# Edits to a minibinder against a Glycomyces YbaB/EbfC protein

Target, a YbaB/EbfC family nucleoid-associated protein from Glycomyces: MDFRGTDPEAAIERVAAWRARVDKMAADTRAMSERLEELRCTLGDPNRVVELTVDSGGMLLDLRFSERIRRIPPEEASRIVMETLGEARRRVSEETARVIGETMGEDSRAGQAIADRIRDRLVPAGPEGRR

Starting design, a 64-residue minibinder: MSIFDLFSGDDPDFYANVLAYIARHRKPLSKKKIRRIEEELRKRGASDEGVEAVRALINFLQRR

The site is mostly helical. The binder's helix 2 lies against target Val22, Met25, Ala110 and Ala113, while helix 4 reaches Thr29, Leu36, Ile114 and Ile118. Target Glu37, Arg109, Arg117, Asp120 and Arg121 supply polar contacts.

All structures and binding effects here are computed, not measured. Each variant is compared with the working design, the best so far, which is initially the starting design.

## N17L/R24E/R26E/L61G

The binder bearing N17L/R24E/R26E/L61G is predicted to hold the target far more weakly than the working design, and it has no reliable pose. Binder Leu17 cannot make Asn17's hydrogen bond to target Arg109, and glycine removes the side chain that binder Leu61 rests on target Arg117 and Ile118. Either loss could matter, as could the charge reversals.

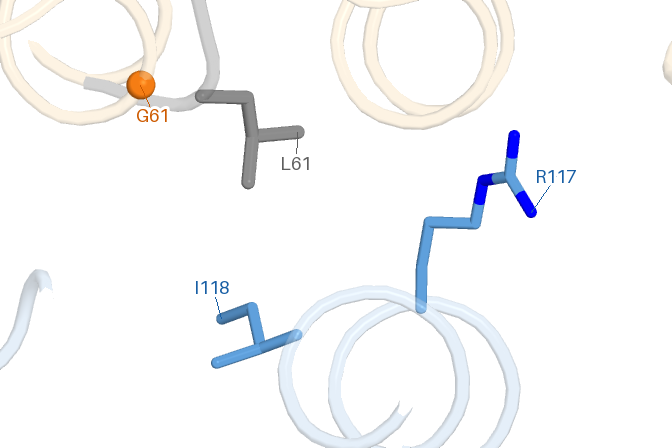
L61G beside target Arg117 and Ile118, with the old side chain gray, the new orange and target residues blue, as in all close-ups. Each close-up shows one of several predicted models, with close polar atoms joined by dashes; the text follows the consensus of the predictions, so the two can differ.

## P12L/A23I/R24A/E49N

With P12L/A23I/R24A/E49N, modelled binding is much looser and no dependable pose emerges. Binder Ala23 sits against target Ala113 and Ile114, with its backbone hydrogen-bonded to Arg117. A branched isoleucine may not fit there, although the other edits could also contribute.

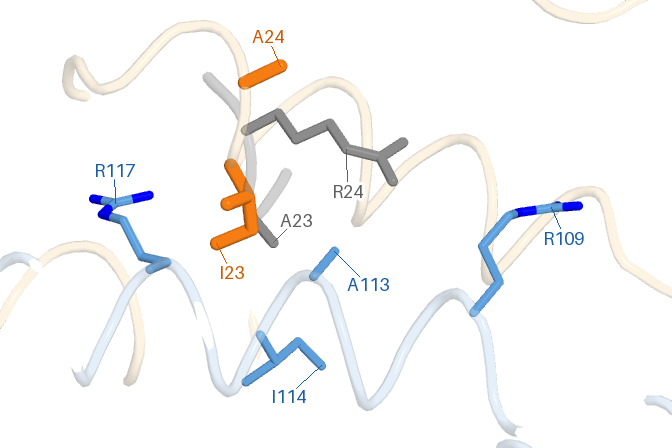
A23I and R24A laid onto the earlier pose, near target Arg109, Ala113, Ile114 and Arg117.

## N17Q/L19Y/R26L/L57K

Relative to the working design, N17Q/L19Y/R26L/L57K is expected to bind far worse, and its placement is uncertain. Binder Leu19 originally touches target Met25 and Ala110, and binder Leu57 touches target Ile114. Bulky tyrosine and charged lysine plausibly suit these nonpolar surfaces poorly. R26L also removes the charge that pairs with target Asp120.

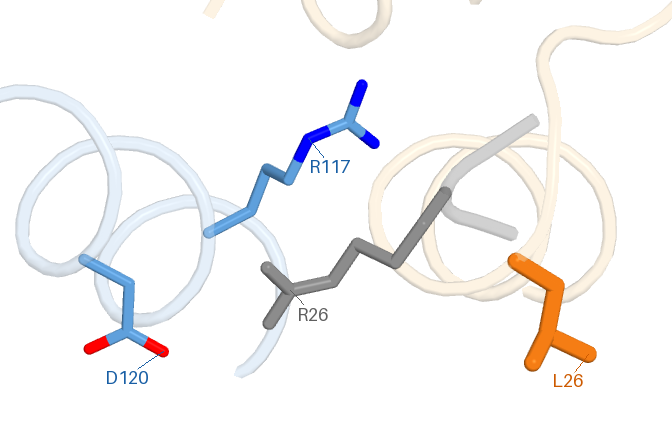
R26L laid onto the earlier pose, near target Arg117 and Asp120.

## R26Q/A46G/F60N/L61F

R26Q/A46G/F60N/L61F sharply lowers predicted affinity and leaves the pose unresolved. In the working design, binder Phe60 covers target Leu36, Glu37, Ser56 and Ile118. Small, polar asparagine is unlikely to replace that ring, and phenylalanine at binder position 61 may crowd target Ile118.

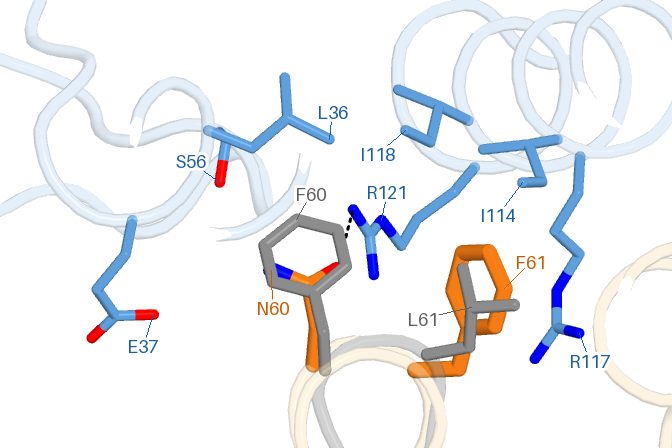
L61F and F60N with target Leu36, Glu37, Ser56, Arg117 and Ile118.

## F14Q/Y15E/I22V/R26K

F14Q/Y15E/I22V/R26K is a large predicted setback, with no trustworthy pose. Binder Phe14 lies on target Trp18 and Val22, and binder Tyr15 on target Val22, Met25 and Ala26. Trading both rings for polar side chains, one charged, probably costs more than the conservative edits at positions 22 and 26.

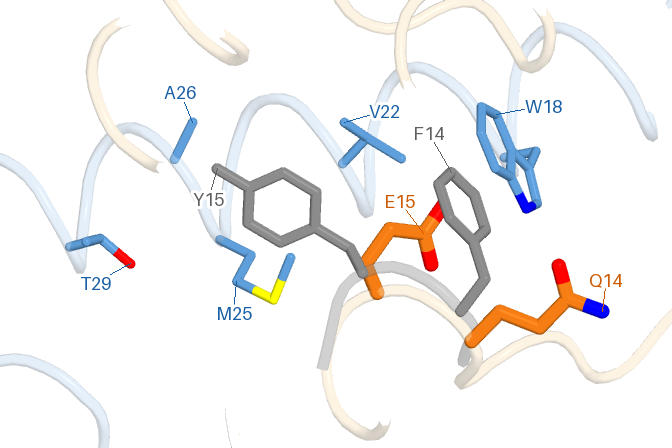
Y15E and F14Q with target Trp18, Val22, Met25 and Ala26.

## Y15W/H25Q/A46Y/G50D

The binder bearing Y15W/H25Q/A46Y/G50D is predicted to grip less well than the working design. Binder Trp15 gains a hydrogen bond to target Thr29 but leaves Val22, which binder Tyr46 now touches. Binder Asp50 forms a salt bridge with target Arg30. However, binder Ala16 and Leu19 both lose target Met25, suggesting that the larger ring disturbs nearby packing.

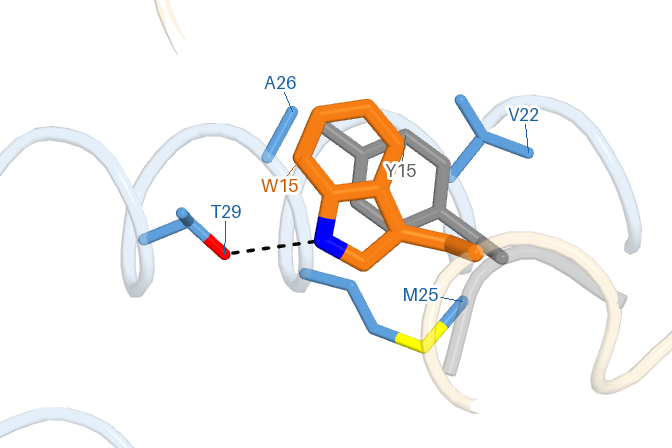
Y15W with target Val22, Met25, Ala26 and Thr29.

## Y15F/A20I/A23G/R63E

With Y15F/A20I/A23G/R63E, modelled binding is looser. Binder Phe15 keeps the tyrosine's contacts, and binder Ile20 adds packing on target Arg109 and Ala110. Against this, binder Gly23 loses the alanine's packing and its backbone hydrogen bond to target Arg117, while R63E breaks the salt bridge to target Glu37. These losses are the likelier causes.

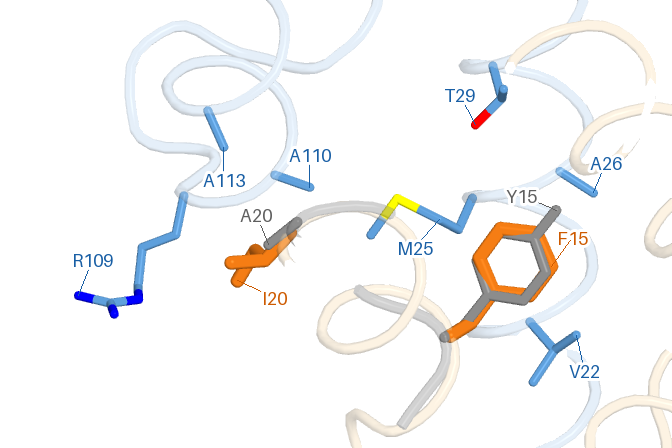
Y15F and A20I with target Val22, Met25, Ala26, Arg109 and Ala110.

## A20I/R26P/A56I/R64Q

Relative to the working design, A20I/R26P/A56I/R64Q is expected to bind better, and it becomes the new working design. Binder Ile20 packs on target Arg109, Ala110 and Ala113, where alanine offered only glancing contact, and binder Ile56 reaches target Arg30. R26P gives up the salt bridge to target Asp120 but also removes a positive charge beside Arg117. Binder Leu61 loses its contacts with that arginine.

Added packing and reduced repulsion could both help. Binder Arg26 is evidently dispensable, so its replacement need not explain the earlier setbacks.

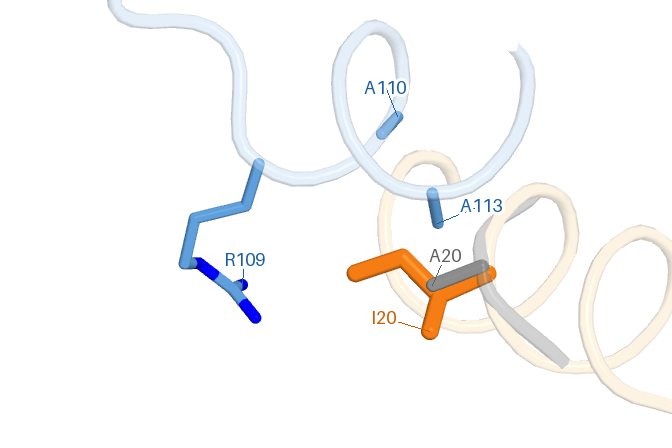
A20I with target Arg109, Ala110 and Ala113.

## F14L/A16E/A46V/G50S

F14L/A16E/A46V/G50S raises predicted affinity, and these edits are also carried forward. Binder Glu16 keeps the alanine's contact with target Met25, forms a salt bridge with Arg109, and hydrogen-bonds to the backbone of Arg109 and Ala110. Backbone amides near the start of a helix are natural partners for a carboxylate.

Binder Leu14 leaves the interface, but binder Val46 now touches target Val22, and binder Ser50 hydrogen-bonds to target Asp23. Elsewhere, binder Gln64 gains a backbone hydrogen bond to target Arg121, while binder Ile56 loses its packing. No single edit can be credited.

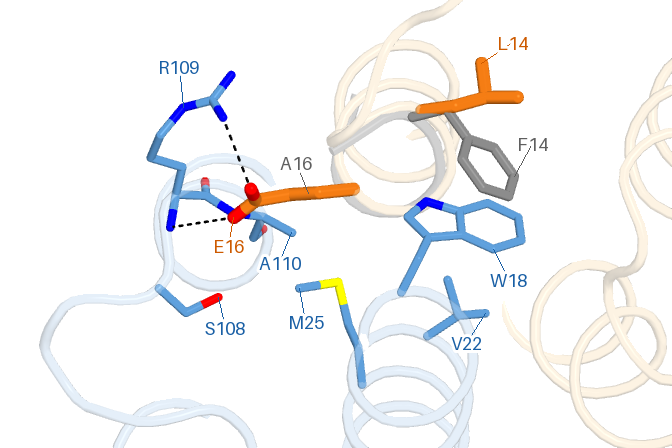
A16E and F14L with target Trp18, Val22, Met25, Arg109 and Ala110.

## D11V/S50R/F60M/L61W

D11V/S50R/F60M/L61W is a major predicted setback, and no convincing pose is found. The binder again loses the Phe60 ring and gains bulk at position 61, next to target Ile118. Arginine may also be too long for the space that binder Ser50 occupies beside target Asp23.

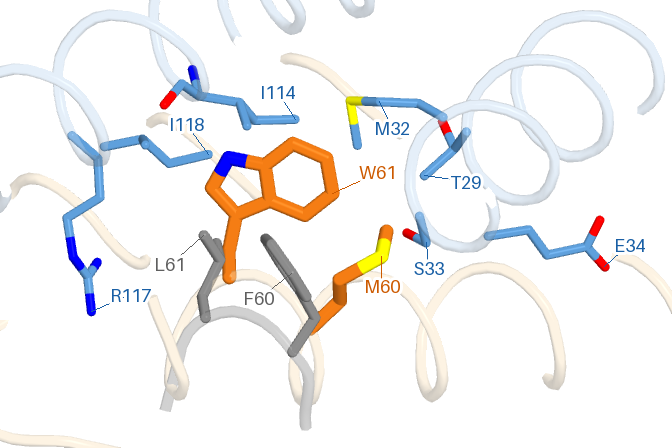
F60M and L61W laid onto the earlier pose, near target Met32, Ser33, Ile114, Arg117 and Ile118.

## A23K/F60Y/L61M/Q64H

The binder bearing A23K/F60Y/L61M/Q64H is predicted to hold far less well than the working design, and it shifts on the target. Binder Lys23 makes none of the alanine's contacts. Binder Tyr60 moves toward target Met32 and Ser33, binder Met61 moves to target Ala110 and Ile114, and binder Tyr15 loses target Val22 and Ala26. A long, positive side chain at the snug position near target Arg117 could drive this displacement.

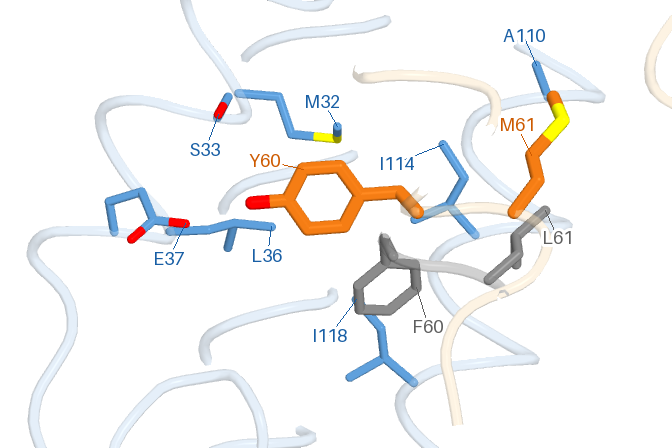
F60Y and L61M with the old binder laid onto the new pose, near target Met32, Ser33, Leu36, Ala110, Ile114 and Ile118.

## I22V/E49L/L57F/Q64R

With I22V/E49L/L57F/Q64R, modelled binding is on par with the working design, which is retained. Binder Phe57 adds target Met32 to the leucine's contacts with Thr29 and Ile114. In possible offset, binder Val22 loses the backbone hydrogen bond to target Arg117, and binder Leu61 loses target Ile118. Binder position 49 keeps its hydrogen bond to target Arg30, which uses the backbone.

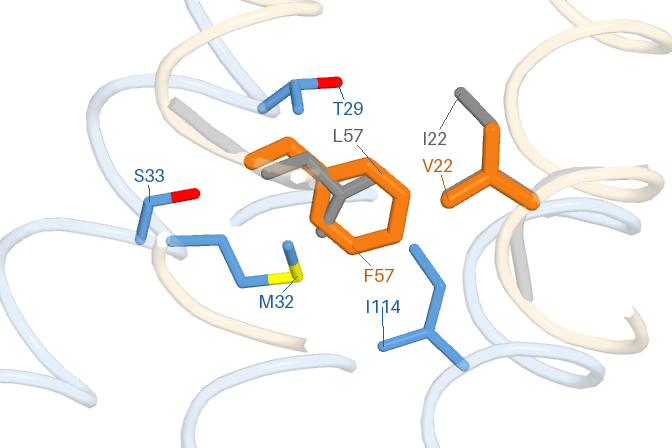
L57F and I22V, with target Thr29, Met32, Ser33 and Ile114.

## E16Q/E39D/D48E/S50A

Relative to the working design, E16Q/E39D/D48E/S50A is expected to bind about the same and is not kept. Binder Gln16 retains target Met25 and the hydrogen bond to the Arg109 backbone but loses the salt bridge. Binder Ala50 cannot hydrogen-bond to target Asp23. Neither lost contact appears essential, though a new salt bridge from binder Glu52 to target Arg30 may compensate.

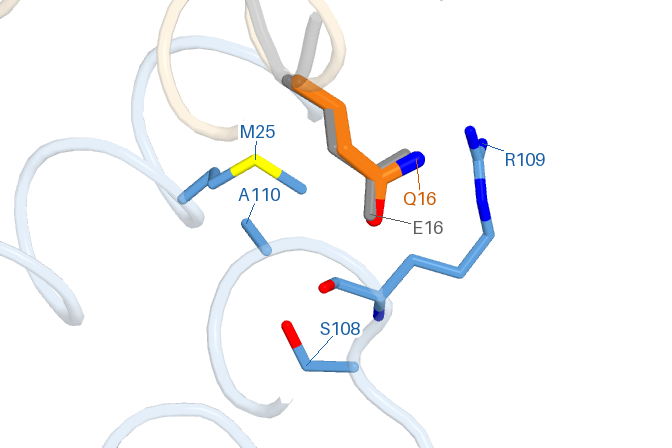
E16Q with target Met25, Ser108, Arg109 and Ala110.

## R35Q/R44K/S50A/R63K

R35Q/R44K/S50A/R63K leaves predicted affinity essentially unchanged, and the working design stands. Binder Lys63 preserves the salt bridge to target Glu37, and binder positions 35 and 44 have little or no target contact. The hydrogen bond to target Asp23 is again lost, this time with no replacement, suggesting that it contributes little.

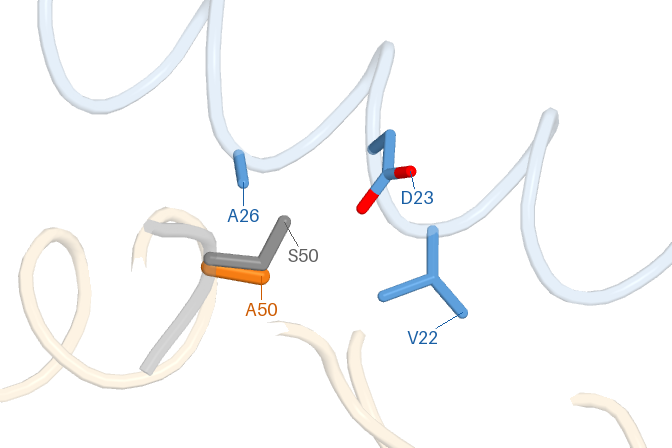
S50A with target Val22, Asp23 and Ala26.

## E16A/I20V/R24Q/S50A

E16A/I20V/R24Q/S50A is a neutral change in the prediction and is not adopted. Binder Val20 covers the same target residues as isoleucine, while binder Ala16 keeps only target Met25. The polar contacts of binder Glu16 and Ser50 can thus go together at little apparent cost. The gain that accompanied them may owe more to A46V or F14L, but neither is tested alone.

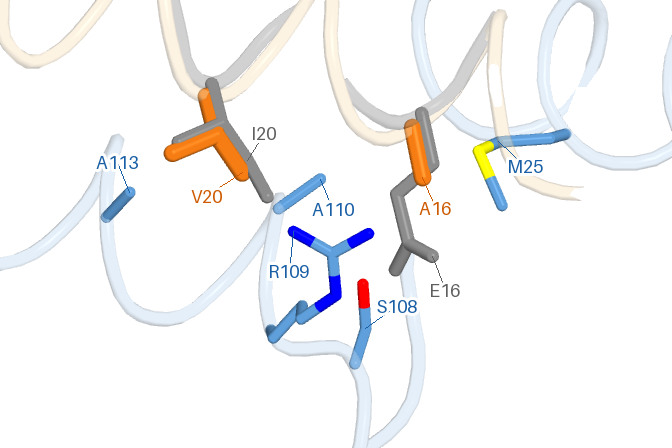
E16A and I20V with target Met25, Arg109, Ala110 and Ala113.

## F4P/K27E/D48E/R63K

The binder bearing F4P/K27E/D48E/R63K is predicted to hold about as well as the working design, which stays in place. Binder positions 4, 27 and 48 have no lasting target contact before or after. Lysine at binder position 63 again pairs with target Glu37, so either positive side chain seems adequate.

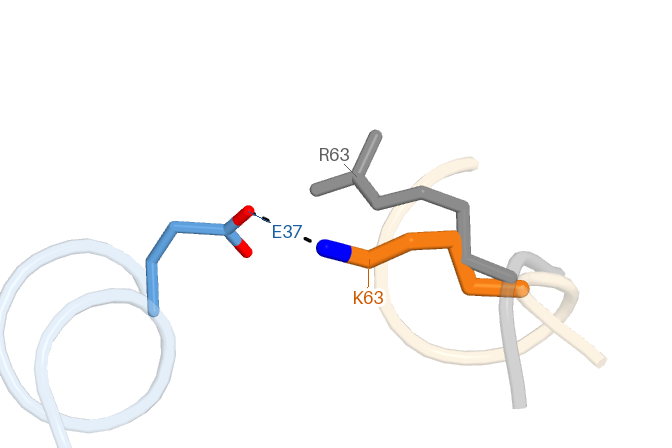
R63K with target Glu37.

## D11E/R24K/R44M/Q64E

With D11E/R24K/R44M/Q64E, modelled binding is looser. Binder Glu64 loses the glutamine's packing on target Gly57 and its backbone hydrogen bond to Arg121, while binder Lys24 gains packing on target Ala113. Earlier variants lose the same hydrogen bond without penalty, so the contacts explain this result only in part.

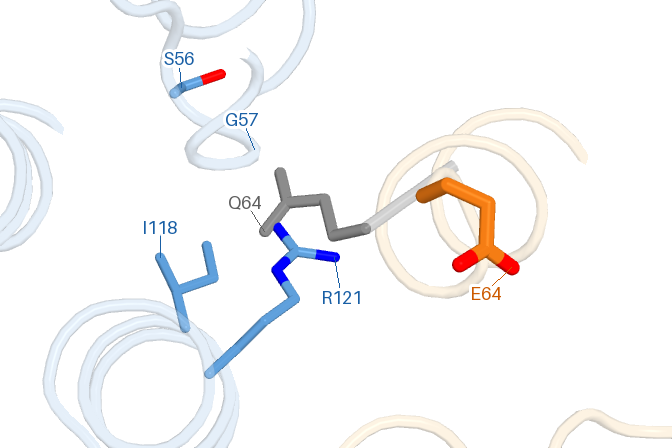
Q64E with target Ser56, Gly57, Ile118 and Arg121.

## E16W/A23W/H25E/G45Q

Relative to the working design, E16W/A23W/H25E/G45Q is expected to bind far worse, and it has no credible pose. Tryptophan is probably too large for binder Ala23's place against target Ala113 and Ile114. It may also crowd binder position 16, between target Met25 and Arg109, where alanine, glutamine and glutamate all fit.

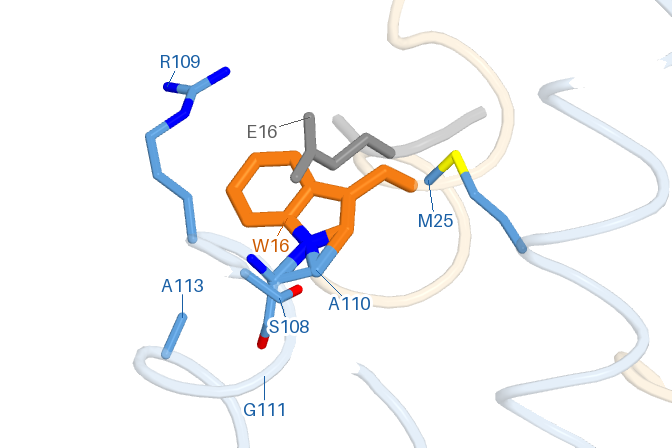
E16W with target Met25, Ser108, Arg109, Ala110 and Ala113.

## I20L/R24Y/I56W/R63K

I20L/R24Y/I56W/R63K lowers predicted affinity. Binder Trp56 adds packing on target Met32, Ser33 and Glu37, and hydrogen-bonds to Glu37. Binder Leu20, however, loses target Ala113, which binder Tyr24 now touches, and binder Glu16 loses its polar contacts. Because those polar contacts are dispensable elsewhere, a poorer fit of the new side chains is the more plausible cause.

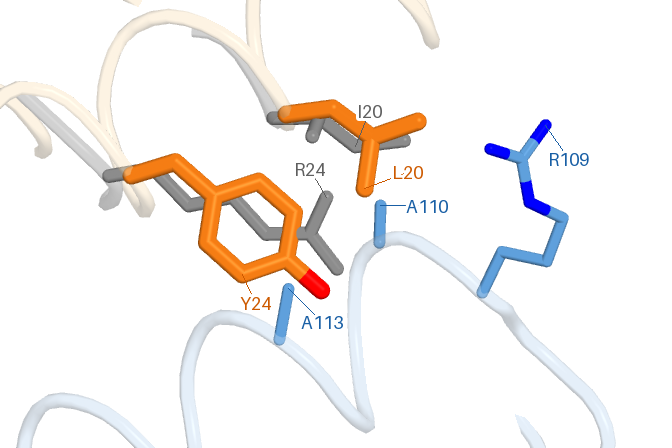
I20L and R24Y with target Arg109, Ala110 and Ala113.

## The final design

The best design combines A20I/R26P/A56I/R64Q with F14L/A16E/A46V/G50S. It is predicted to bind better than the starting design, and its interface is modelled with confidence.

Final sequence: MSIFDLFSGDDPDLYENVLIYIARHPKPLSKKKIRRIEEELRKRGVSDESVEAVRILINFLQRQ

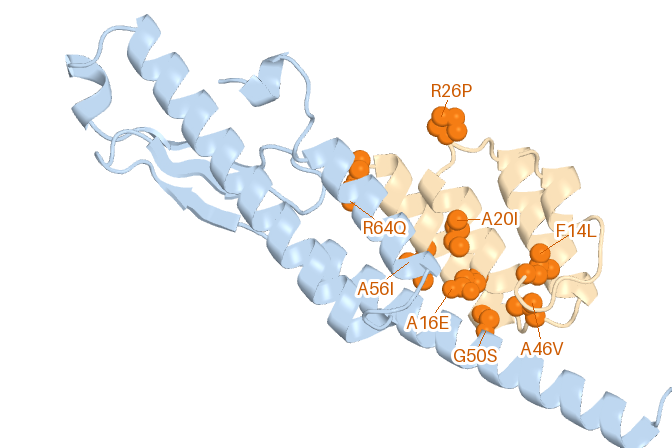
The final complex, with the target pale blue, the binder pale orange and side chains that differ from the start as orange spheres.

## What the predictions favor

The predictions favor close nonpolar packing from binder helices 2 and 4, although grouped edits make each positional preference an inference. On helix 2, Tyr15 and Leu19 cover the surface around target Met25, assisted at target Val22 by the binder's loop residue Val46. Binder position 20 suits isoleucine or valine against target Arg109, Ala110 and Ala113. Binder position 23 suits alanine, beside backbone hydrogen bonds from binder residues 22, 23 and 25 to target Arg117.

On helix 4, binder position 57 accepts leucine or phenylalanine against target Thr29 and Ile114. Binder Phe60 and Leu61 are best kept over target Ile118, since every variant that changes either fares far worse. Binder position 63 suits arginine or lysine opposite target Glu37.

Binder Asn17 keeps its hydrogen bond to target Arg109 in every favored design. Other polar contacts appear more optional: binder position 16 accepts glutamate, glutamine or alanine, position 50 accepts serine or alanine, and position 26 needs no salt bridge.

The predictions disfavor glycine or large residues at binder position 23, charge at positions 15 and 57, and acidic residues at positions 63 and 64. They also disfavor tryptophan wherever it is tried, even when it adds contacts.